# A nanobody against a Mis18 domain-containing protein

The target was a Mis18 domain-containing protein from Patellogastropoda.

Target sequence: MDSSPPLREKKDSFHDLPIVFQCENCRTIIGDSFASVSSNSTLKMVTLDRVTKKVRIRDKLVSSSHTTDLGSSYNPLACETCNSDLGRIYRTTTIHLDELRDKFSLYVDRLSCYQIGSEEQKASLSSAAIPSVHYLQQQIIKLQAVSVSLNGRLMEIEDRLKEDSS

Starting nanobody, numbered sequentially along its chain: QVQLVESGGGLVQAGGSLRLSCAASGYTENIKIMGWYRQAPGKERELVAGIFSVLGPTYYADSVKGRFTISRDNAKNTVYLQMNSLKPEDTAVYYCAATLFKDPERIYWGQGTQVTVSS

Modelled complex:
Amino acid sequence: MDSSPPLREKKDSFHDLPIVFQCENCRTIIGDSFASVSSNSTLKMVTLDRVTKKVRIRDKLVSSSHTTDLGSSYNPLACETCNSDLGRIYRTTTIHLDELRDKFSLYVDRLSCYQIGSEEQKASLSSAAIPSVHYLQQQIIKLQAVSVSLNGRLMEIEDRLKEDSS
Amino acid sequence: QVQLVESGGGLVQAGGSLRLSCAASGYTENIKIMGWYRQAPGKERELVAGIFSVLGPTYYADSVKGRFTISRDNAKNTVYLQMNSLKPEDTAVYYCAATLFKDPERIYWGQGTQVTVSS
Repeated sequence: MDSSPPLREKKDSFHDLPIVFQCENCRTIIGDSFASVSSNSTLKMVTLDRVTKKVRIRDKLVSSSHTTDLGSSYNPLACETCNSDLGRIYRTTTIHLDELRDKFSLYVDRLSCYQIGSEEQKASLSSAAIPSVHYLQQQIIKLQAVSVSLNGRLMEIEDRLKEDSS
Repeated sequence: QVQLVESGGGLVQAGGSLRLSCAASGYTENIKIMGWYRQAPGKERELVAGIFSVLGPTYYADSVKGRFTISRDNAKNTVYLQMNSLKPEDTAVYYCAATLFKDPERIYWGQGTQVTVSS
């Protein structure tokens, strides 16, 4: 009876921090952290159990040459949009890597990521990151305020022109 | 299991700075999110800051944005919380916390370190 923890107050918690993964080159959405099942700092990969349809599995089987996964084989993963190398899907593994078999292991340096519903500070500090929907909404609100201000200045100028012509 | 050990707490004057450290040991490749919660006397434990795995996206509670910075050294499996412009309201026990990929509903806690900000 441990599969369903008690519902707690809807406060910010680690459970509420979804991360979106995007292709670093073209910003195509690859997957999200809800699909994440492991990471490996030595291989510099994050592994997902599912990805979007924008991830293409290349046909060619490649034997690993890295000491950490030597003896394993995989198909490379590519971005459907820009053809960039994204990672690998292992087909045969040594026993300590069996949990990666047939899952999508993505290279960390080939991903851009952002947190859904997070604050604008994170988006602004990461100049290369694609802005969140919330951040874009804030920028739209700012532009609307500027538009209202410009309209007010325009009306003032029009009034001055009317006074000058008299 | 993952074990978390905090350090760096103490007494500091308002406006001052402290740096907390949390070293993780155990099955650290399974860590999904690491970060910090705090609990002031008589209050519920609240999330302060978090960092996702090896990719590094960060989260901050509104009360600490712009003043606190979380960072991670993946080689050492250590997260840091740089706390600047401290206020008496920041006084709390600060707990390092982590979630794991394979046990996503459980939060693992450190022992806590006291931070006291005097006026």

All structures were modeled, and the effects on binding are estimates that no experiment has tested.

## CDR3 and the flanking loops

The first mutant was Gly56→Asp + Pro104→Ser + Ile107→Thr. In CDR2, Gly56 had no steady contact; in CDR3, Pro104 hydrogen-bonded through its backbone to the target's His15, against which Ile107 also rested. The mutant was a better predicted binder and became the baseline. Ser104 kept the backbone bond, Asp56 found no steady partner, and Thr107 hydrogen-bonded to His15. That polar contact may have helped, but no mutation was tested separately.

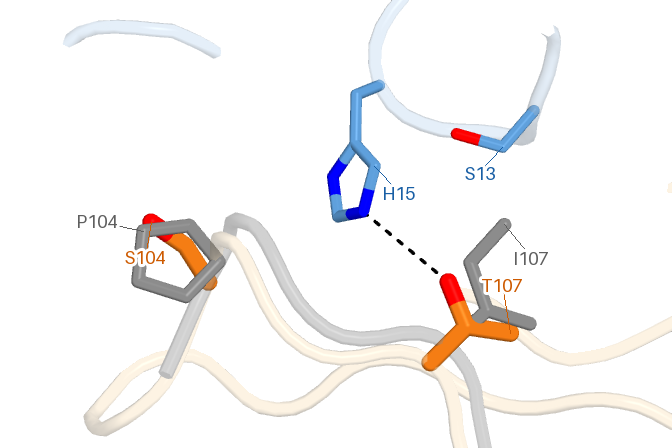
Ile107→Thr and Pro104→Ser near target Ser13 and His15, with old side chains gray, new ones orange and target residues blue. Only one of the repeated predictions is pictured each time, with dashes for its possible hydrogen bonds; the text follows the consensus of the predictions, so the two can differ.

Phe101→Thr removed a CDR3 ring that lay along target Ser36, Val37, Ser38 and Ser39. The predicted loss was large. Threonine hydrogen-bonded to the Val37 backbone but no longer reached Ser38 or Ser39, suggesting that a polar contact could not replace the ring's broad coverage.

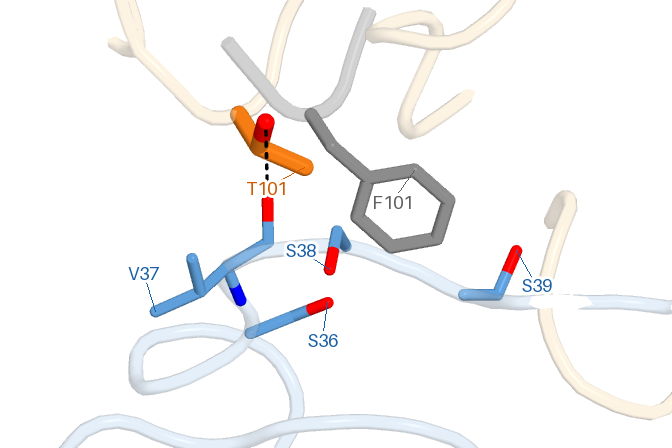
Phe101→Thr beside target Ser36 to Ser39.

Arg106→Asn changed a CDR3 residue that only grazed target His15. The mutant scored level with the baseline and was not kept. Asparagine was equally peripheral, so the positive charge probably mattered little.

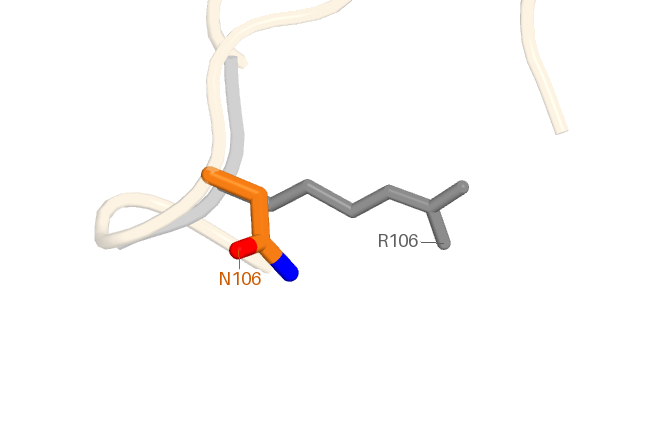
Arg106→Asn, with no target residue close enough to be drawn.

Ile33→Gln, in CDR1, replaced a side chain that packed against target Phe14. It scored far above the baseline and was carried forward. Glutamine kept that contact, extended to Asp16 and Leu17, and hydrogen-bonded to the backbone of His15 and Leu17. Nearby, the binder's Lys32 formed a salt bridge with Asp16, and Thr107 engaged Phe14, although Tyr37 lost its bond to the Phe14 backbone. Loops often leave backbone groups available, and an amide can pair with them as a hydrocarbon cannot, which probably explained the gain.

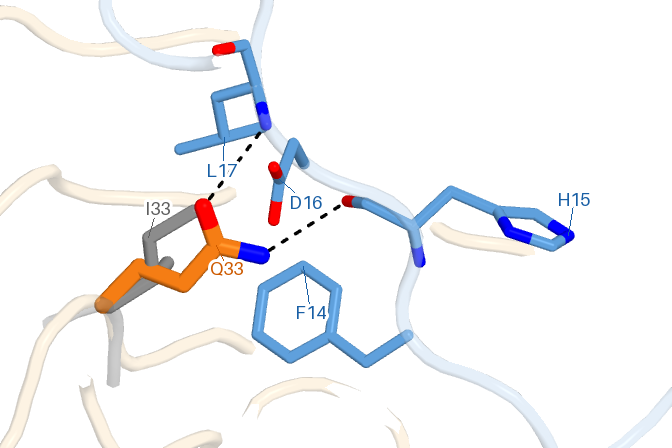
Ile33→Gln beside target Phe14, His15, Asp16 and Leu17.

## CDR2 and the target's strands

In Met34→Thr + Val54→Ala + Thr58→Pro, only Val54 had made substantial contact, with target Val46 and Val108. Met34 had brushed Phe14, and Thr58 had brushed Gln115. This was a much poorer predicted binder. No reliable complex emerged, leaving the cause uncertain, though position 34 usually points into a nanobody's core and may support CDR1.

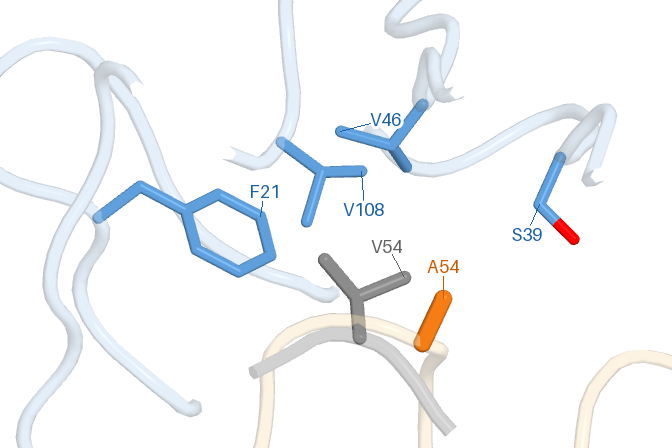
Val54→Ala near target Phe21, Ser39, Val46 and Val108.

Val54→Ala + Pro57→Ala + Thr58→Pro repeated two of those mutations and also replaced Pro57, which sat against target Ile19 and Cys113. A predicted gain made it the new baseline. Ala57 kept those partners, Ala54 retained Val46, and Pro58 remained marginal. The binder's Phe52 traded Ile19 for Ser36 and Val46, while its framework Glu44 formed a salt bridge with Lys11. Smaller side chains may have let CDR2 settle differently. The result cast suspicion on Met34→Thr in the previous mutant, although Ala57 might instead have compensated for the shared mutations.

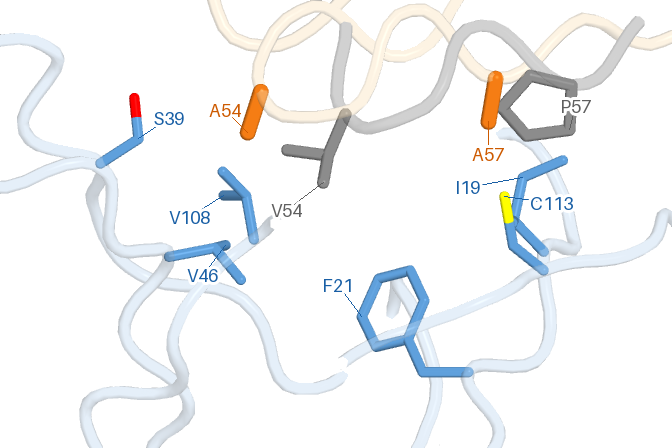
Val54→Ala and Pro57→Ala near target Ile19, Val46, Val108 and Cys113.

Gly35→Ala + Gly50→Leu + Ala98→Val enlarged a small residue in each CDR. Gly35 and Ala98 had lightly touched target Phe14, and Gly50 had skimmed Leu17. The mutant fell far below the baseline in predicted binding. Leu50 packed against Leu17, but Ala35 and Val98 made no steady contact, the nanobody shifted, and Gln33 lost its bond to His15 and its packing on Leu17. Added bulk probably displaced the target's loop.

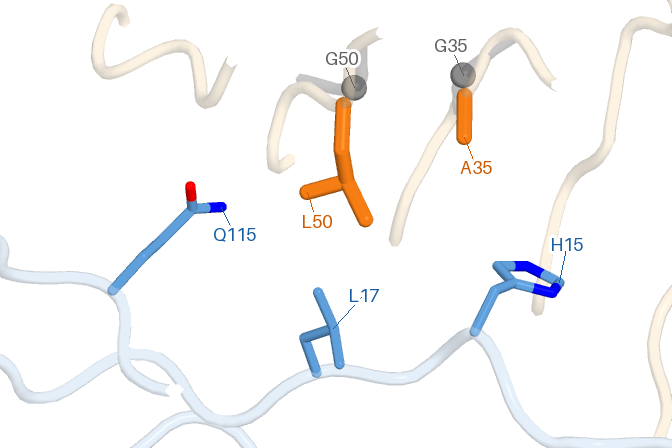
Gly50→Leu and Gly35→Ala near target His15, Leu17 and Gln115.

Gly50→Arg + Leu55→Asn + Phe101→Ser altered the glycine beside target Leu17, a leucine nestled against Phe21, Val108 and Leu111, and the ring along Ser36 to Ser39. A large predicted loss followed, and the model gave no dependable binding arrangement. Crowding at position 50 and the removal of nonpolar surface at 55 and 101 were all plausible causes.

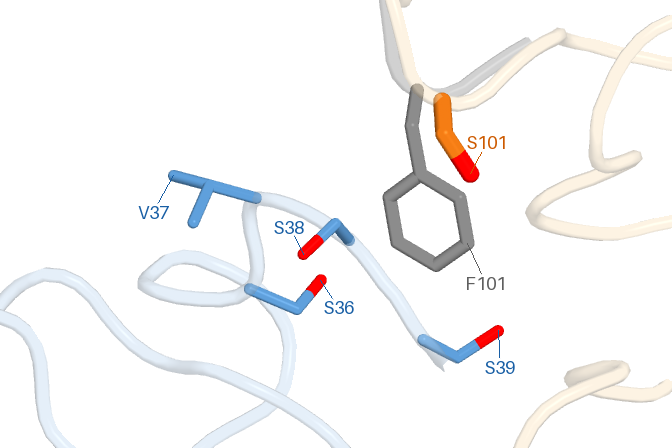
Phe101→Ser, overlaid on the baseline complex, beside target Ser36 to Ser39.

Leu55→Ser + Tyr59→Asp + Phe101→Ile changed the same leucine and phenylalanine, plus a tyrosine covering target Leu17, Pro18 and Gln115. It too was a far poorer predicted binder, with no reliable placement on the target. Lost packing was the likely reason, but whether isoleucine alone could serve at 101 remained unknown.

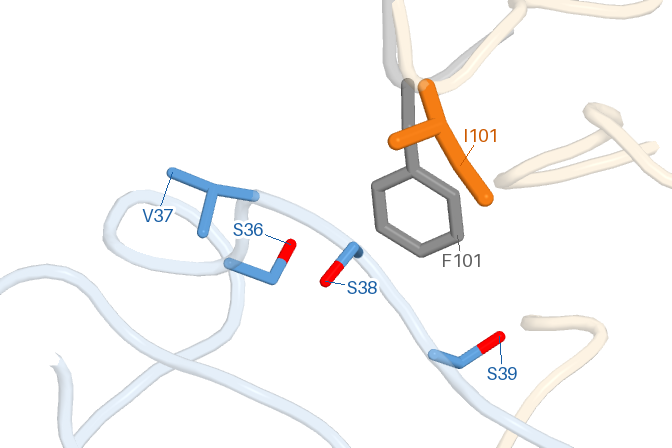
Phe101→Ile, overlaid on the baseline complex, beside target Ser36 to Ser39.

## The Phe14 loop and the neighboring strands

Thr107→His replaced a residue that packed against target Phe14 and hydrogen-bonded to its backbone. Predicted binding was essentially unchanged, and threonine stayed. Histidine preserved both interactions and also touched Ser13, suggesting that the position tolerated a larger side chain able to make the same bond.

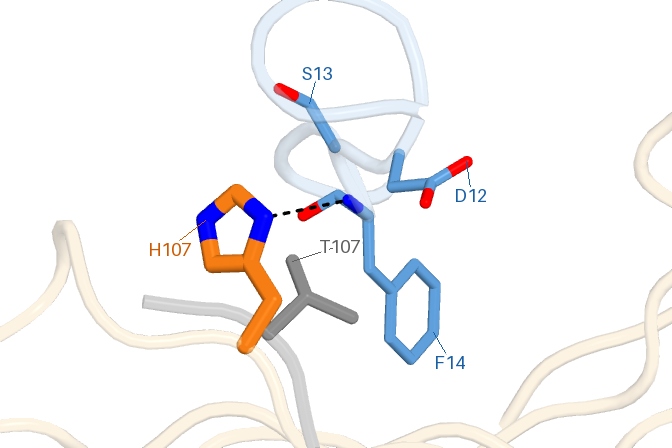
Thr107→His beside target Asp12, Ser13 and Phe14.

Gln33→Ile + Ala54→Pro + Glu105→Ser restored the original residue where glutamine had gripped target Phe14 to Leu17. Ala54 had rested on Val46, and Glu105 had only grazed Ser13. The mutant scored far below the baseline. Ile33 touched only Phe14, the nanobody moved, and the salt bridges to Asp16 and Lys11 disappeared, while Pro54 added contact with Ser39. Given its earlier effect alone, losing Gln33 was probably the main cause.

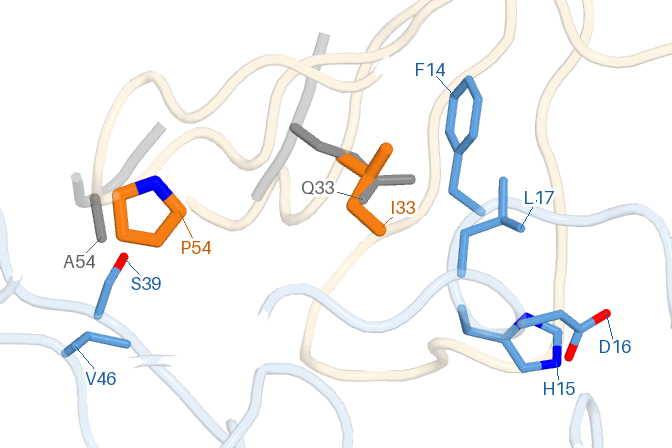
Gln33→Ile and Ala54→Pro near target Phe14 to Leu17, Ser39 and Val46.

Ala57→Leu enlarged the CDR2 side chain facing target Ile19 and Cys113. The result was a large predicted loss. Leucine contacted Ser112 and Cys113 but left Ile19, and the nanobody shifted, breaking the bond from Gln33 to target His15 and the Lys32 salt bridge. Since proline and alanine had both fitted here, leucine was probably too bulky.

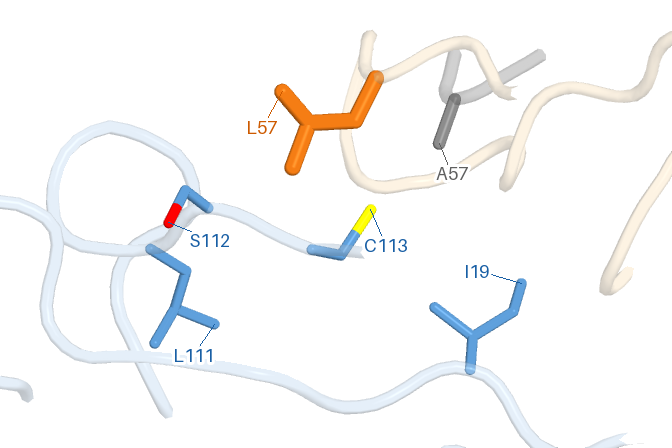
Ala57→Leu near target Ile19, Leu111, Ser112 and Cys113.

Gly50→Trp + Phe101→Lys + Thr107→Glu changed the residues facing target Leu17, Ser36 to Ser39, and Phe14, respectively. The mutant was a much poorer predicted binder and could not be placed with confidence. Tryptophan may have lacked room, lysine offered no flat ring, and the glutamate side chain could not donate a hydrogen bond; their separate effects were unresolved.

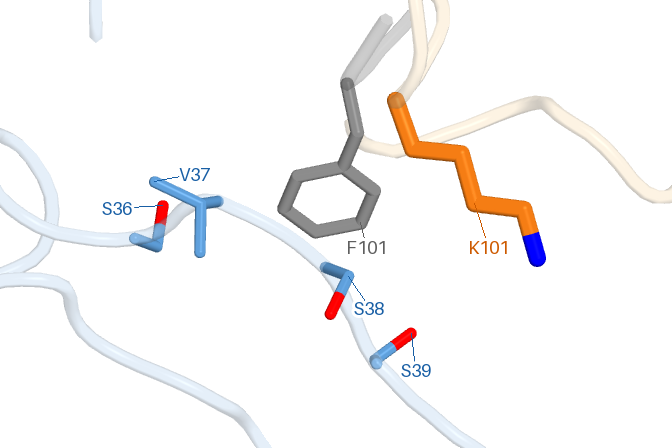
Phe101→Lys, overlaid on the baseline complex, beside target Ser36 to Ser39.

Thr107→Ile, on its own, removed the hydroxyl from the residue bonded to the target's Phe14 backbone. It scored below the baseline. Isoleucine packed against Ser13 and Phe14 without that bond, and the binder's Glu44 lost its salt bridge. Together with the histidine mutant, this suggested that hydrogen bonding mattered more than size here.

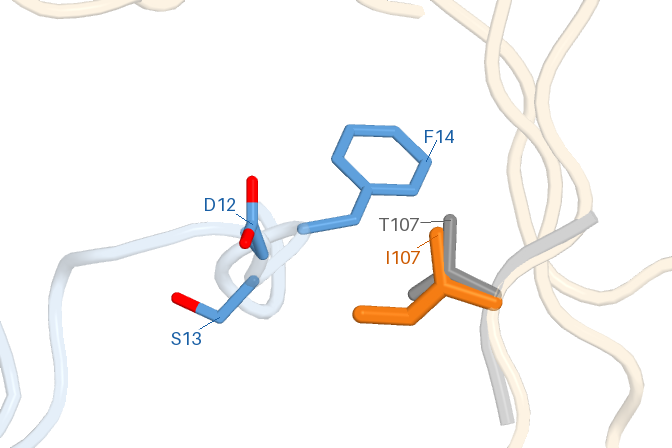
Thr107→Ile beside target Asp12, Ser13 and Phe14.

Ile51→Thr + Pro58→Ile + Thr107→Ile combined that mutation with changes to CDR2 residues at the fringe of the interface, Ile51 near target Leu17 and Pro58 near Ile19 and Gln115. This time the predicted loss was large. Ile58 packed against Ile19, Thr51 had no steady partner, and Ile107 moved to His15. In the shifted complex, Gln33 bonded to the Phe14 backbone instead of His15, and Lys32 lost Asp16. The CDR2 mutations probably added to the cost of Ile107 by reshaping their loop.

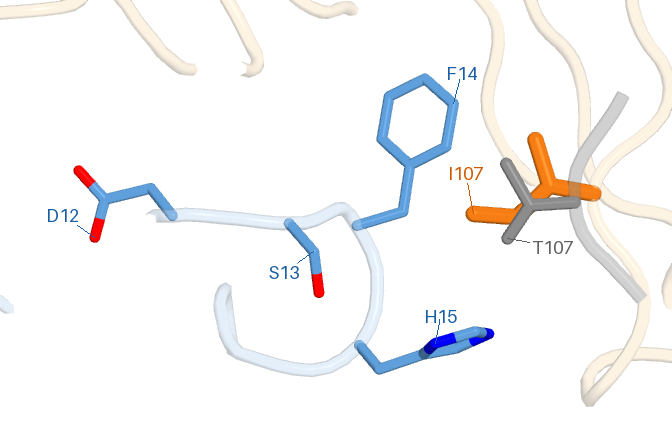
Thr107→Ile near target Asp12, Ser13, Phe14 and His15.

## The interface as a whole

The best design carried Ile33→Gln + Val54→Ala + Gly56→Asp + Pro57→Ala + Thr58→Pro + Pro104→Ser + Ile107→Thr. It was a far better predicted binder than the starting nanobody, and its interface was modeled with confidence.

Final sequence: QVQLVESGGGLVQAGGSLRLSCAASGYTENIKQMGWYRQAPGKERELVAGIFSALDAPYYADSVKGRFTISRDNAKNTVYLQMNSLKPEDTAVYYCAATLFKDSERTYWGQGTQVTVSS

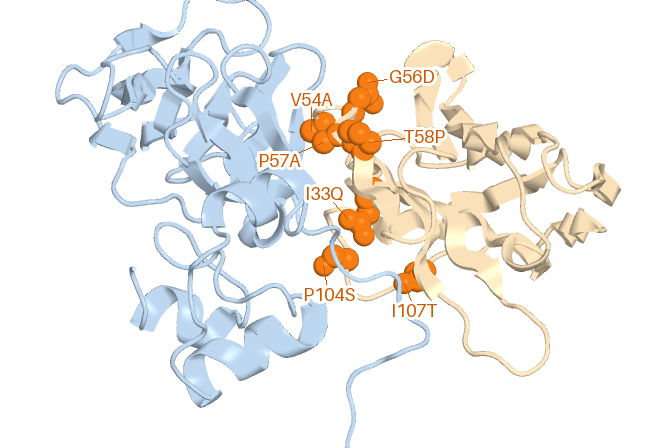
The final complex, with the target pale blue, the binder pale orange and side chains that differ from the start as orange spheres.

Along the target's loop from Phe14 to Leu17, the predictions favored backbone hydrogen bonding, from glutamine at binder position 33 and threonine or histidine at 107. The binder's Tyr37, Ala97 and Thr99 surrounded Phe14, with salt bridges from Lys32 and Glu44 nearby.

Against the strands, they favored an aromatic ring at 101 and a compact residue at 57. The binder's Phe52, Leu55 and Tyr59 supplied further packing, though none was mutated alone.

The predictions argued against isoleucine at 33 or 107, threonine at 101 and leucine at 57. On evidence from combined mutations only, they also discouraged bulk at 50 and small polar residues at 55 and 59. New local contacts did not pay when they came with a shift that loosened Gln33's hold on the target's loop.